The starting design was a 79-residue minibinder set against a group 2 family glycosyltransferase from an unclassified Porphyromonas, possibly a single domain of that protein. All structures and effects on binding described here were computed, not measured.

Target: MSHQPLLAVIVPVYKVEDYLRLCVDSILSQSYSHLRVILVDDGSPDGCGAICDAYAAEDPRVVVVHKENGGQSTARNRGLDLAKDCDYITFVDSDDSIEPGIYNAAVTYLEEHREVGIVGYGINEIRAGERSIAGRRLVACSLVRRRLRRLPKVFHLSSAPLSGPRSSVLR

Starting binder: QLNSNWSVQPFIAKVEEEDGIYYFTIIVFAEDKAGNTAVKTVNVEVPVSEEEAIIETKGLRIIIEKYYDVLDVRVSVIR

Folding the sequences together gives this model.
Amino acid sequence: MSHQPLLAVIVPVYKVEDYLRLCVDSILSQSYSHLRVILVDDGSPDGCGAICDAYAAEDPRVVVVHKENGGQSTARNRGLDLAKDCDYITFVDSDDSIEPGIYNAAVTYLEEHREVGIVGYGINEIRAGERSIAGRRLVACSLVRRRLRRLPKVFHLSSAPLSGPRSSVLR
Amino acid sequence: QLNSNWSVQPFIAKVEEEDGIYYFTIIVFAEDKAGNTAVKTVNVEVPVSEEEAIIETKGLRIIIEKYYDVLDVRVSVIR
């Protein structure tokens, strides 16, 4: 176990100069330290580009890409181009922040449960596609195994949950 | 029953791809303010060609989005 998995944290950046530092600080301060933080400046017209560059100058885990504005989906895809060698991927909205300890907990679980492809944390009331509900939430994120592998044909799906100590299955 | 007093923390997904279909088994762990826990299992099939799927079932909203070959999954509790 000499290698820690590399987690790519992809952050599209556009017109968030008042929020961006809080977001990036919450990522860089995670107890899980083996990160590639990919800040994709999507042609932001404000001070975001300079903020991104300042982070890259101070922390070698930060990589910055400046591109012409093309929208969040194109920025996420551009970030993925720089994450092909990473073991795990997470997308973070630049106006959100990440609760302490989340990445270590998630990576630990994924490493212990190789059959699991995705671990995430959510909040109570997110409408489909509504990002504004989670705009200041600390927990709405997921970590995705970079390469999903097809399970063997003879695998047995366990319906047992993560050892939920006091729970029962609810319908 | 899951309701607004519950939050999703954490969820996991096992995913398998076969014949152009993603097969998700999503196990959701929920907790209320008193520390009570609940577990829900959701099975979802999404064609590989779909860029987005939104599933509402068992008091949960599940959003699956595809960026290149990466699947992003979000889970929340609804009323």
């Amino acid at each position: 176990m000499s290698h820690q998995p590399l987690l790519a944290v992809i952050v599209p950046v556009y017109k968030v100069e008042d929020y961006l530092r809080l977001c990036v600080d919450s990522i860089l301060s995670q107890s899980y330290s083996h990160l590639r933080v990919i800040l994709v400046d999507d042609g932001s017209p404000d001070g975001c580009g300079a903020i991104c560059d300042a982070y890259a100058a101070e922390d070698p885990r930060v990589v910055v890409v400046h591109k012409e504005n093309g929208g969040q989906s194109t920025a996420r895809n551009r970030g993925l181009d720089l994450a092909k060698d990473c073991d795990y991927i997470t997308f973070v909205d630049s106006d959100d922040s990440i609760e302490p300890g989340i990445y270590n907990a998630a990576v630990t679980y994924l490493e212990e449960h190789r059959e699991v492809g995705i671990v995430g944390y959510g909040i109570n009331e997110i409408r489909a596609g509504e990002r504004s509900i989670a705009g200041r939430r600390l927990v709405a994120c997921s970590l995705v195994r970079r390469r999903l592998r097809r399970l063997p044909k003879v695998f047995h799906l366990s319906s047992a949950p993560l050892s939920g100590p006091r729970s029962s299955v609810l319908r | 029953q899951l309701n607004s007093n519950w939050s999703v923390q954490p969820f996991i997904a096992k995913v398998e791809e076969e014949d152009g279909i993603y097969y998700f088994t999503i196990i959701v762990f929920a907790e209320d303010k008193a520390g009570n826990t609940a577990v829900k299992t959701v099975n979802v099939e999404v064609p590989v060609s779909e860029e987005e799927a939104i599933i509402e079932t068992k008091g949960l909203r599940i959003i699956i989005e595809k960026y290149y070959d990466v699947l992003d999954v979000r889970v929340s509790v609804i009323r």

The binder's first strand lay alongside the target strand running from Gly117 to Gly122, joined to it by backbone hydrogen bonds. A second stretch of the binder, Tyr67 to Val73, covered the target helix bearing Arg76 and Leu80 and neighboring strand residues, including Phe91 and Ser142. All mutations were made in the binder, each mutant starting from the best design so far.

## Mutant 1: position 73

Glutamine was put in place of Val73, which rested against target Ile118 and made a backbone hydrogen bond with target Ser142. Predicted affinity decreased sharply, and the starting design was kept. No reliable binding arrangement emerged. A long polar side chain probably suited this greasy spot less than compact, strand-favoring valine.

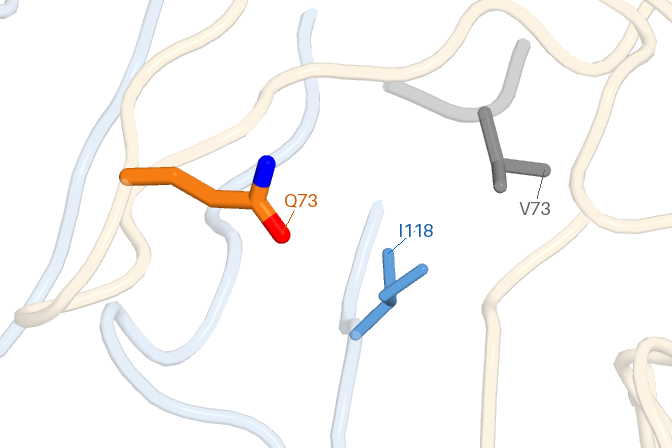
Glutamine in place of Val73 near target Ile118, overlaid on the earlier design's pose, with the old side chain gray, the new one orange and the target blue. Throughout, dashed lines are the polar contacts of just the one model drawn; the text follows the consensus of the predictions, so the two can differ.

## Mutant 2: positions 12 and 40

Glutamate went in place of both Ile12, which touched target Tyr109 and Val116, and Lys40, which had no lasting target contact. Predicted affinity was essentially unchanged, and neither mutation was retained. The binder shifted, but Glu12 kept those neighbors and hydrogen-bonded to target Tyr109, perhaps offsetting the loss of hydrophobic surface. Glu40 remained unengaged.

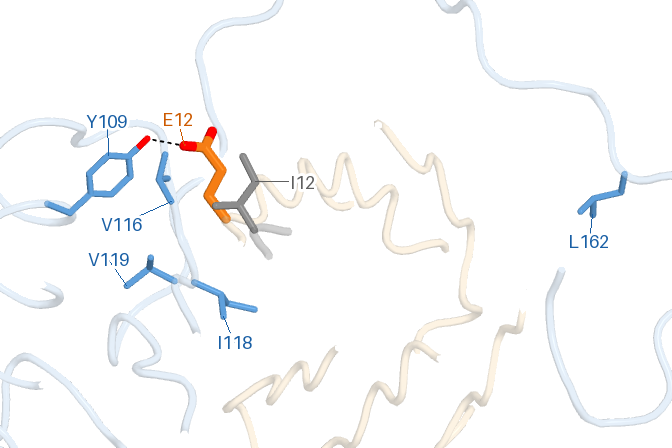
Glutamate in place of Ile12, with target Tyr109, Val116, Ile118, Val119 and Leu162.

## Mutant 3: positions 8 and 11

This mutant had tyrosine in place of Val8 and methionine in place of Phe11. The original residues lay against target Gly122 and Gly120, respectively, pairing with their backbones. It was a much poorer predicted binder and was dropped. The complex could not be modelled with confidence. Glycine leaves an exposed surface that a flat ring may cover especially well, although the bulky Tyr8 could also have been responsible.

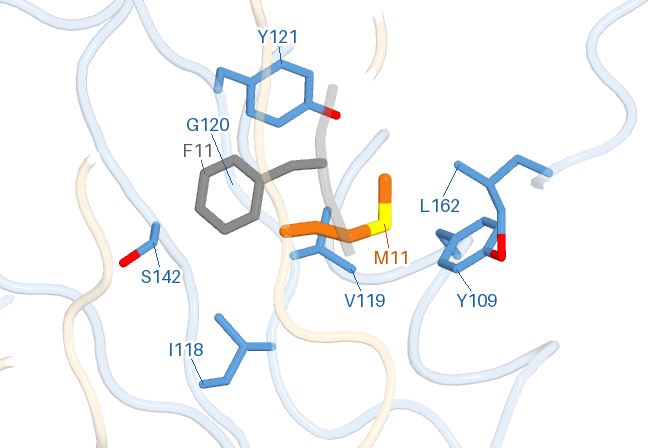
Methionine in place of Phe11, overlaid on the earlier pose, near target residues including Ile118, Gly120 and Tyr121.

## Mutant 4: position 16

Arginine was tried in place of Glu16, which only grazed target Leu151. The calculation showed no real preference, so glutamate stayed. Arg16 found no steady partner, and as the binder moved, it lost contacts with target Leu148, Val144 and Ser142. Charge at this peripheral position seemed to matter little.

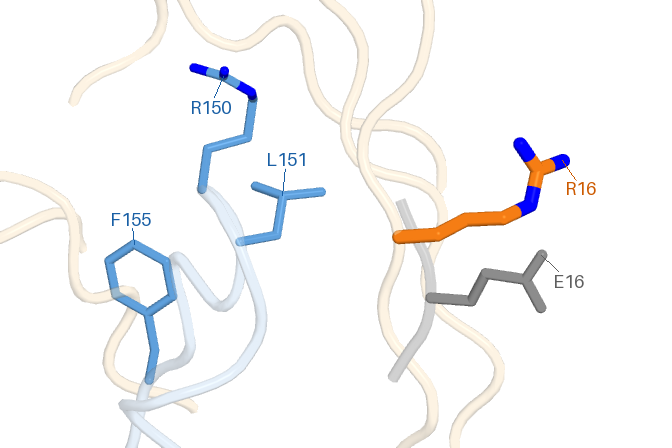
Arginine in place of Glu16, with target Arg150, Leu151 and Phe155.

## Mutant 5: positions 11 and 61

Leucine in place of Phe11, the residue covering target Gly120, was combined with isoleucine in place of Arg61, which had no stable target partner. The pair was strongly disfavored by the calculation and was discarded. No dependable pose was found. Losing the ring was again a plausible cause, but an effect of Ile61 on the binder's fold could not be excluded.

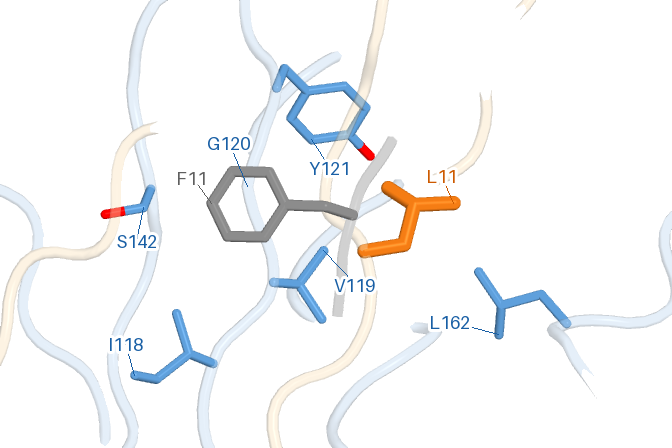
Leucine in place of Phe11, overlaid on the earlier pose, near target residues including Ile118, Gly120 and Ser142.

## Mutant 6: position 1

Methionine went in place of Gln1, a terminal residue with no persistent hold on the target. Predicted affinity stayed about level, and the starting design remained the best so far. The binder settled differently, but Met1 was no more engaged than glutamine.

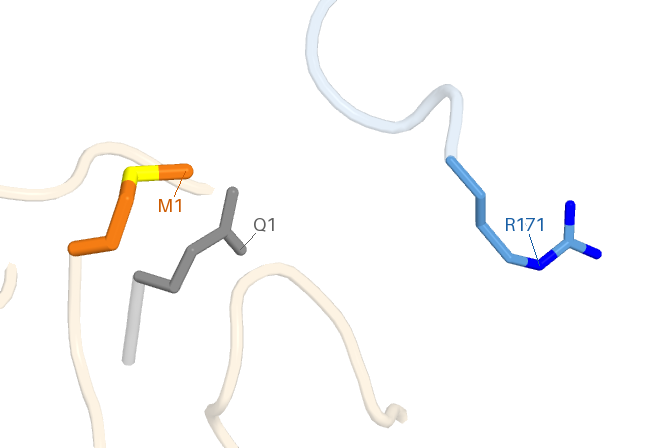
Methionine in place of Gln1, with target Arg171.

## Mutant 7: position 51

Leucine was placed in a binder loop in place of Glu51, which made no steady contact with the target. This was a better predicted binder and became the best design so far. The binder repositioned itself, yet Leu51 formed no lasting contact either, so the contacts did not explain the gain.

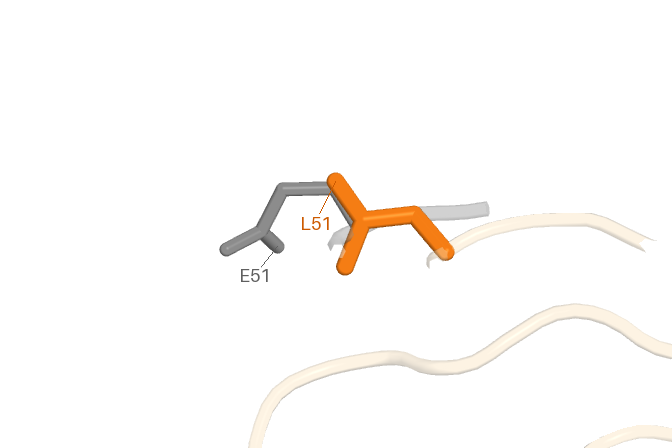
Leucine in place of Glu51, with no target residue close enough to draw.

## Mutant 8: position 38

On the Leu51 design, lysine was put in place of Ala38, a strand residue away from the interface. Predicted affinity hardly moved, and alanine was kept. Although the pose changed, Lys38 stayed clear of the target, presumably leaving its charge with little to act on.

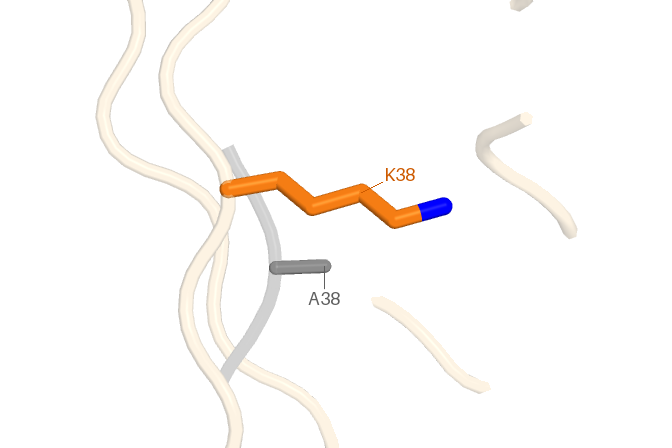
Lysine in place of Ala38, with no target residue within drawing range.

## Mutant 9: positions 10 and 72

Asparagine in place of Pro10 came with glutamate in place of Asp72. Pro10 touched target Tyr121. Asp72, in the Leu51 design, formed a salt bridge with target Arg76, leaned on target Phe91 and hydrogen-bonded to target Ser142. Predicted affinity increased, and both mutations joined Leu51 in the best design so far.

Asn10 reached target Leu162 as well as Tyr121, while Glu72 kept the salt bridge and the Phe91 contact but gave up the bond to Ser142. The binder moved, and its Gln9 took over from Val8 in pairing with target Gly122. Binder Phe11 traded target Tyr121 for Ile118, binder Ala13 stopped pressing on that isoleucine, and binder Lys14 met target Leu157. Removing a rigid proline may have let the strand settle better, or the longer acid may have spanned its gap more comfortably. Neither mutation was tested alone.

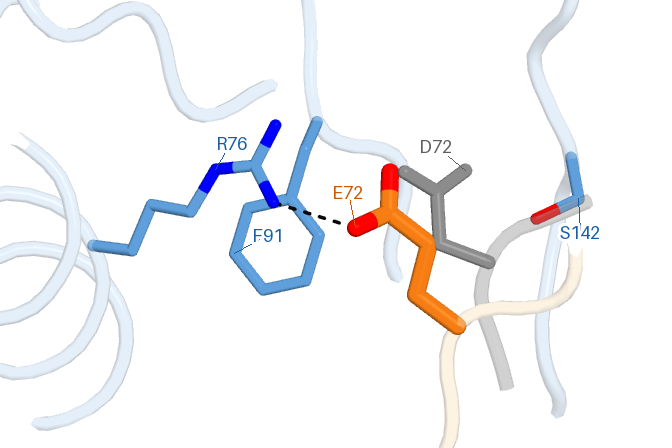
Glutamate in place of Asp72, with target Arg76, Phe91 and Ser142.

## Mutant 10: position 27

Valine was tried in place of Ile27, which touched target Leu157. Predicted affinity was similar, and isoleucine stayed. The shorter side chain lost that contact, suggesting that it had contributed little.

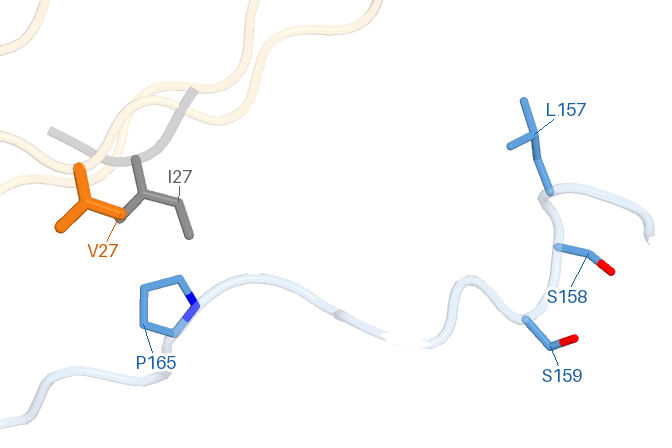
Valine in place of Ile27, with target Leu157, Ser158, Ser159 and Pro165.

## Mutant 11: positions 11 and 73

This mutant carried leucine in place of Phe11, which now covered target Ile118 and Gly120, and isoleucine in place of Val73, which met target Ile118 and Ser142. Predicted affinity was much lower, so both were abandoned.

In a shifted pose, Leu11 still paired with target Gly120 but exchanged target Ile118 for Leu143. Ile73 touched target Ile118 without the backbone bond to Ser142. Nearby, binder Val70 lost target Val144 and binder Glu72 lost target Phe91. Both mutations preserved hydrophobicity, so shape probably mattered here, though their separate effects were unresolved.

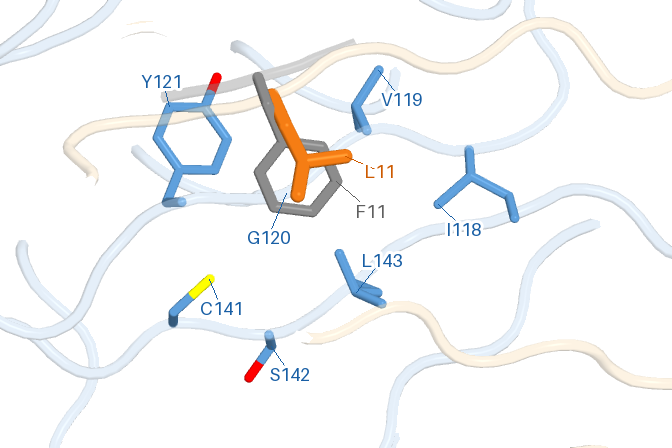
Leucine in place of Phe11, with target residues including Ile118, Gly120 and Leu143.

## Mutant 12: position 43

Aspartate went in place of Asn43, which had no regular target partner. The calculation was indifferent, and the mutation was not carried forward. Asp43 also stayed off the interface, and binder Thr25 lost its contact with target Leu157 at no apparent cost.

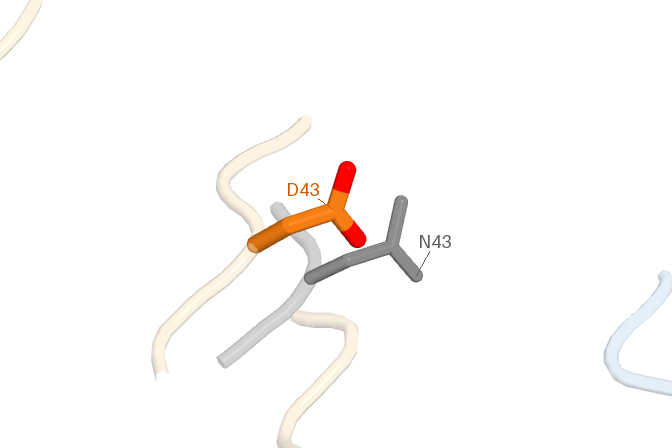
Aspartate in place of Asn43, with no target residue near enough to show.

## Mutant 13: positions 67 and 79

Tryptophan in place of Tyr67 was paired with histidine in place of Arg79. Tyr67 nestled against target Ser73, Arg76 and Phe91 and hydrogen-bonded to that arginine. Arg79, initially salt-bridged to target Glu125, had no steady partner in the best design so far. The mutant was a poorer predicted binder and was set aside.

Trp67 kept the same neighbors but lost the hydrogen bond, and His79 was unengaged. Binder Val70 lost target Leu80, while binder Ile27 gained target Ser159. The missing hydroxyl or the larger ring was the likelier cause, although His79 was not tested separately.

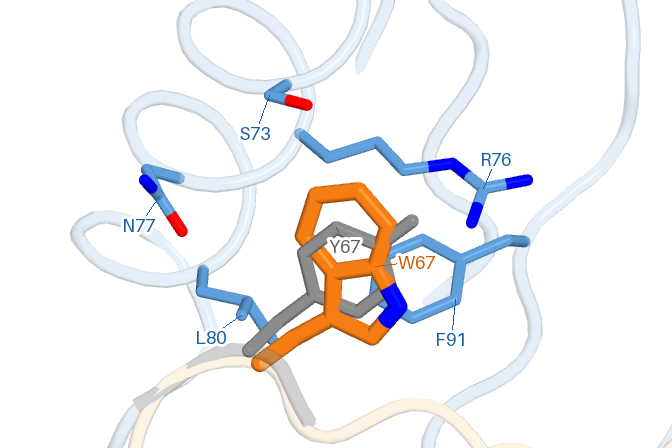
Tryptophan in place of Tyr67, with target Ser73, Arg76, Asn77, Leu80 and Phe91.

## Mutant 14: position 21

Threonine was put in place of Ile21, which lay outside the interface. The result was a comparable predicted binder and was not adopted. The binder's placement changed, but Thr21 likewise found no partner, which probably made its added polarity unimportant.

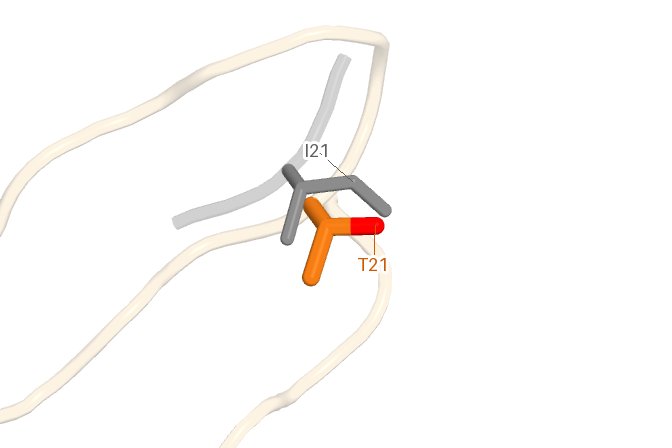
Threonine in place of Ile21, with no target residue close enough to appear.

## Mutant 15: position 40

Glutamate in place of Lys40, still without a steady target contact, was now tried alone. Predicted affinity was about the same, and lysine was retained. Glu40 made no lasting contact, consistent with the charge reversal having been a bystander in mutant 2.

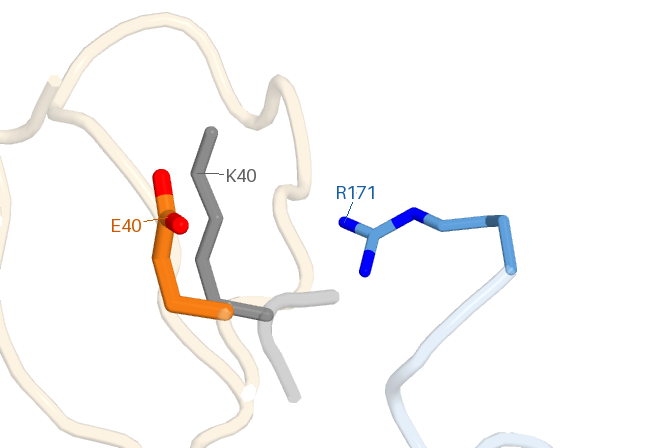
Glutamate in place of Lys40, with target Arg171.

## Mutant 16: positions 10 and 73

Tyrosine went in place of Asn10, which touched target Tyr121 and Leu162, and serine in place of Val73, the partner of target Ile118 and Ser142. Predicted affinity fell steeply, and the mutant was dropped. It yielded no trustworthy arrangement on the target. Serine may have left target Ile118 poorly covered, in keeping with a need for valine's size and nonpolar shape, but crowding by Tyr10 was also possible.

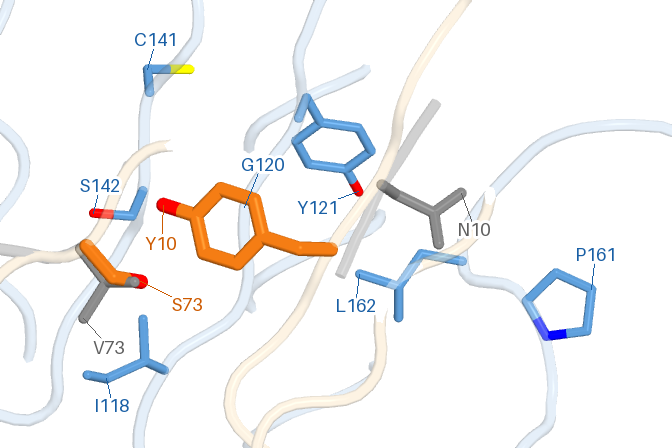
Tyrosine in place of Asn10 and serine in place of Val73, overlaid on the earlier pose, near target residues including Ile118, Tyr121, Ser142 and Leu162.

## Mutant 17: positions 16 and 29

Lysine in place of Glu16, which lay against target Leu151, accompanied tyrosine in place of Phe29, which rested on target Ser159, Ala160 and Pro161. Predicted affinity was little changed, and neither was kept. The binder shifted and neither new residue held a contact. Binder Asn10 lost target Leu162 and binder Ile27 lost target Leu157, while binder Ala13 regained contact with target Ile118. The contacts with this target loop thus appeared dispensable.

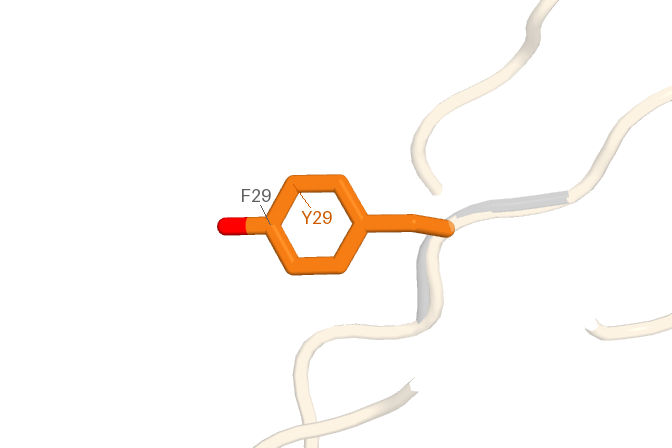
Tyrosine in place of Phe29, with the old binder overlaid on the new pose and no target residue close enough to draw.

## Mutant 18: positions 13 and 40

Methionine was put in place of Ala13, whose backbone hydrogen-bonded to target Gly117 and Ile118, and phenylalanine in place of the unengaged Lys40. The combination was heavily disfavored by the calculation and was not kept.

Met13 preserved the backbone bonds and pressed against target Ile118, as binder Leu71 now did, while Phe40 stayed off the target. With the binder displaced, its Val15 lost target Leu148, its Ile27 lost target Leu157, and its Tyr68 lost a hydrogen bond to target Asp81. The longer side chain may have wedged the partners out of position, although Phe40 could have contributed.

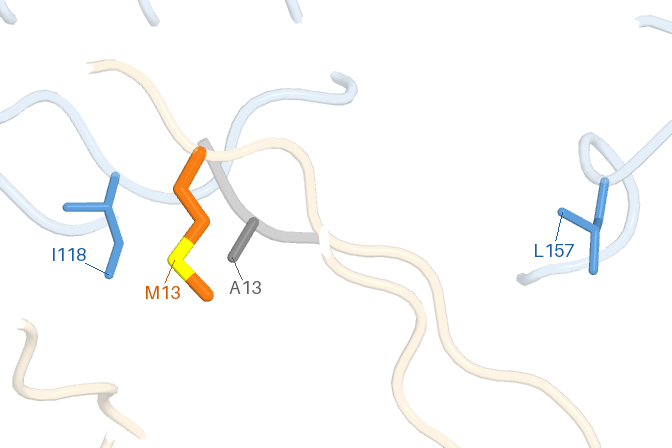
Methionine in place of Ala13, with target Ile118 and Leu157.

## The resulting design

Mutant 9 was the best overall, with asparagine in place of Pro10, leucine in place of Glu51 and glutamate in place of Asp72. Its predicted affinity was far higher than that of the starting design, and its interface was modelled with confidence.

Final binder: QLNSNWSVQNFIAKVEEEDGIYYFTIIVFAEDKAGNTAVKTVNVEVPVSELEAIIETKGLRIIIEKYYDVLEVRVSVIR

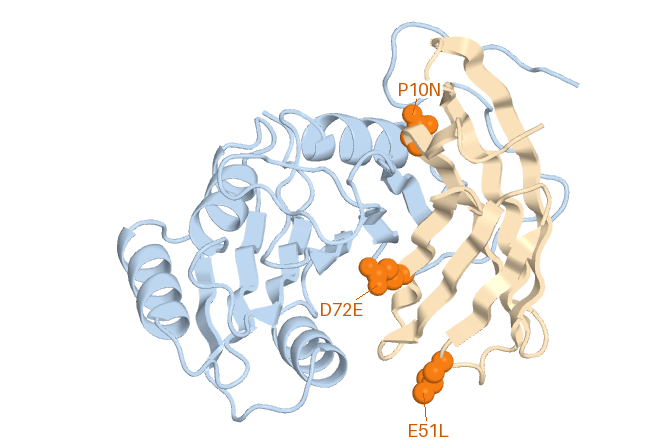
The whole final complex, with the target pale blue, the binder pale orange and the side chains that differ from the start as orange spheres.

## What this target wants

The predictions favored a binder strand paired with target Gly117 to Gly122 through the backbones of binder Gln9, Phe11 and Ala13. They pointed to an aromatic ring at binder position 11 and a small side chain at 13, though both lessons came from double mutants. Binder position 12 accepted either isoleucine or glutamate beside target Tyr109.

On the second patch, the calculation favored valine at binder position 73, against target Ile118, and a tyrosine at 67 able to hydrogen-bond to target Arg76. The best design also offered that arginine the acids Glu65 and Glu72, with Glu72 and Asn10 favored only as a pair. Binder Val70 sat among target Leu80, Ile89, Phe91 and Val144, binder Tyr68 bonded to target Asp81, and binder Asp69 paired with target Arg146, but these were never varied.

Binder positions 16, 27 and 29 tolerated the mutations tried, and mutations away from the interface were mostly neutral alone, apart from the unexplained gain with Leu51. The predictions argued for avoiding polar residues at position 73, and more tentatively for avoiding extra bulk at 13, 67 or 73 and the loss of the ring at 11.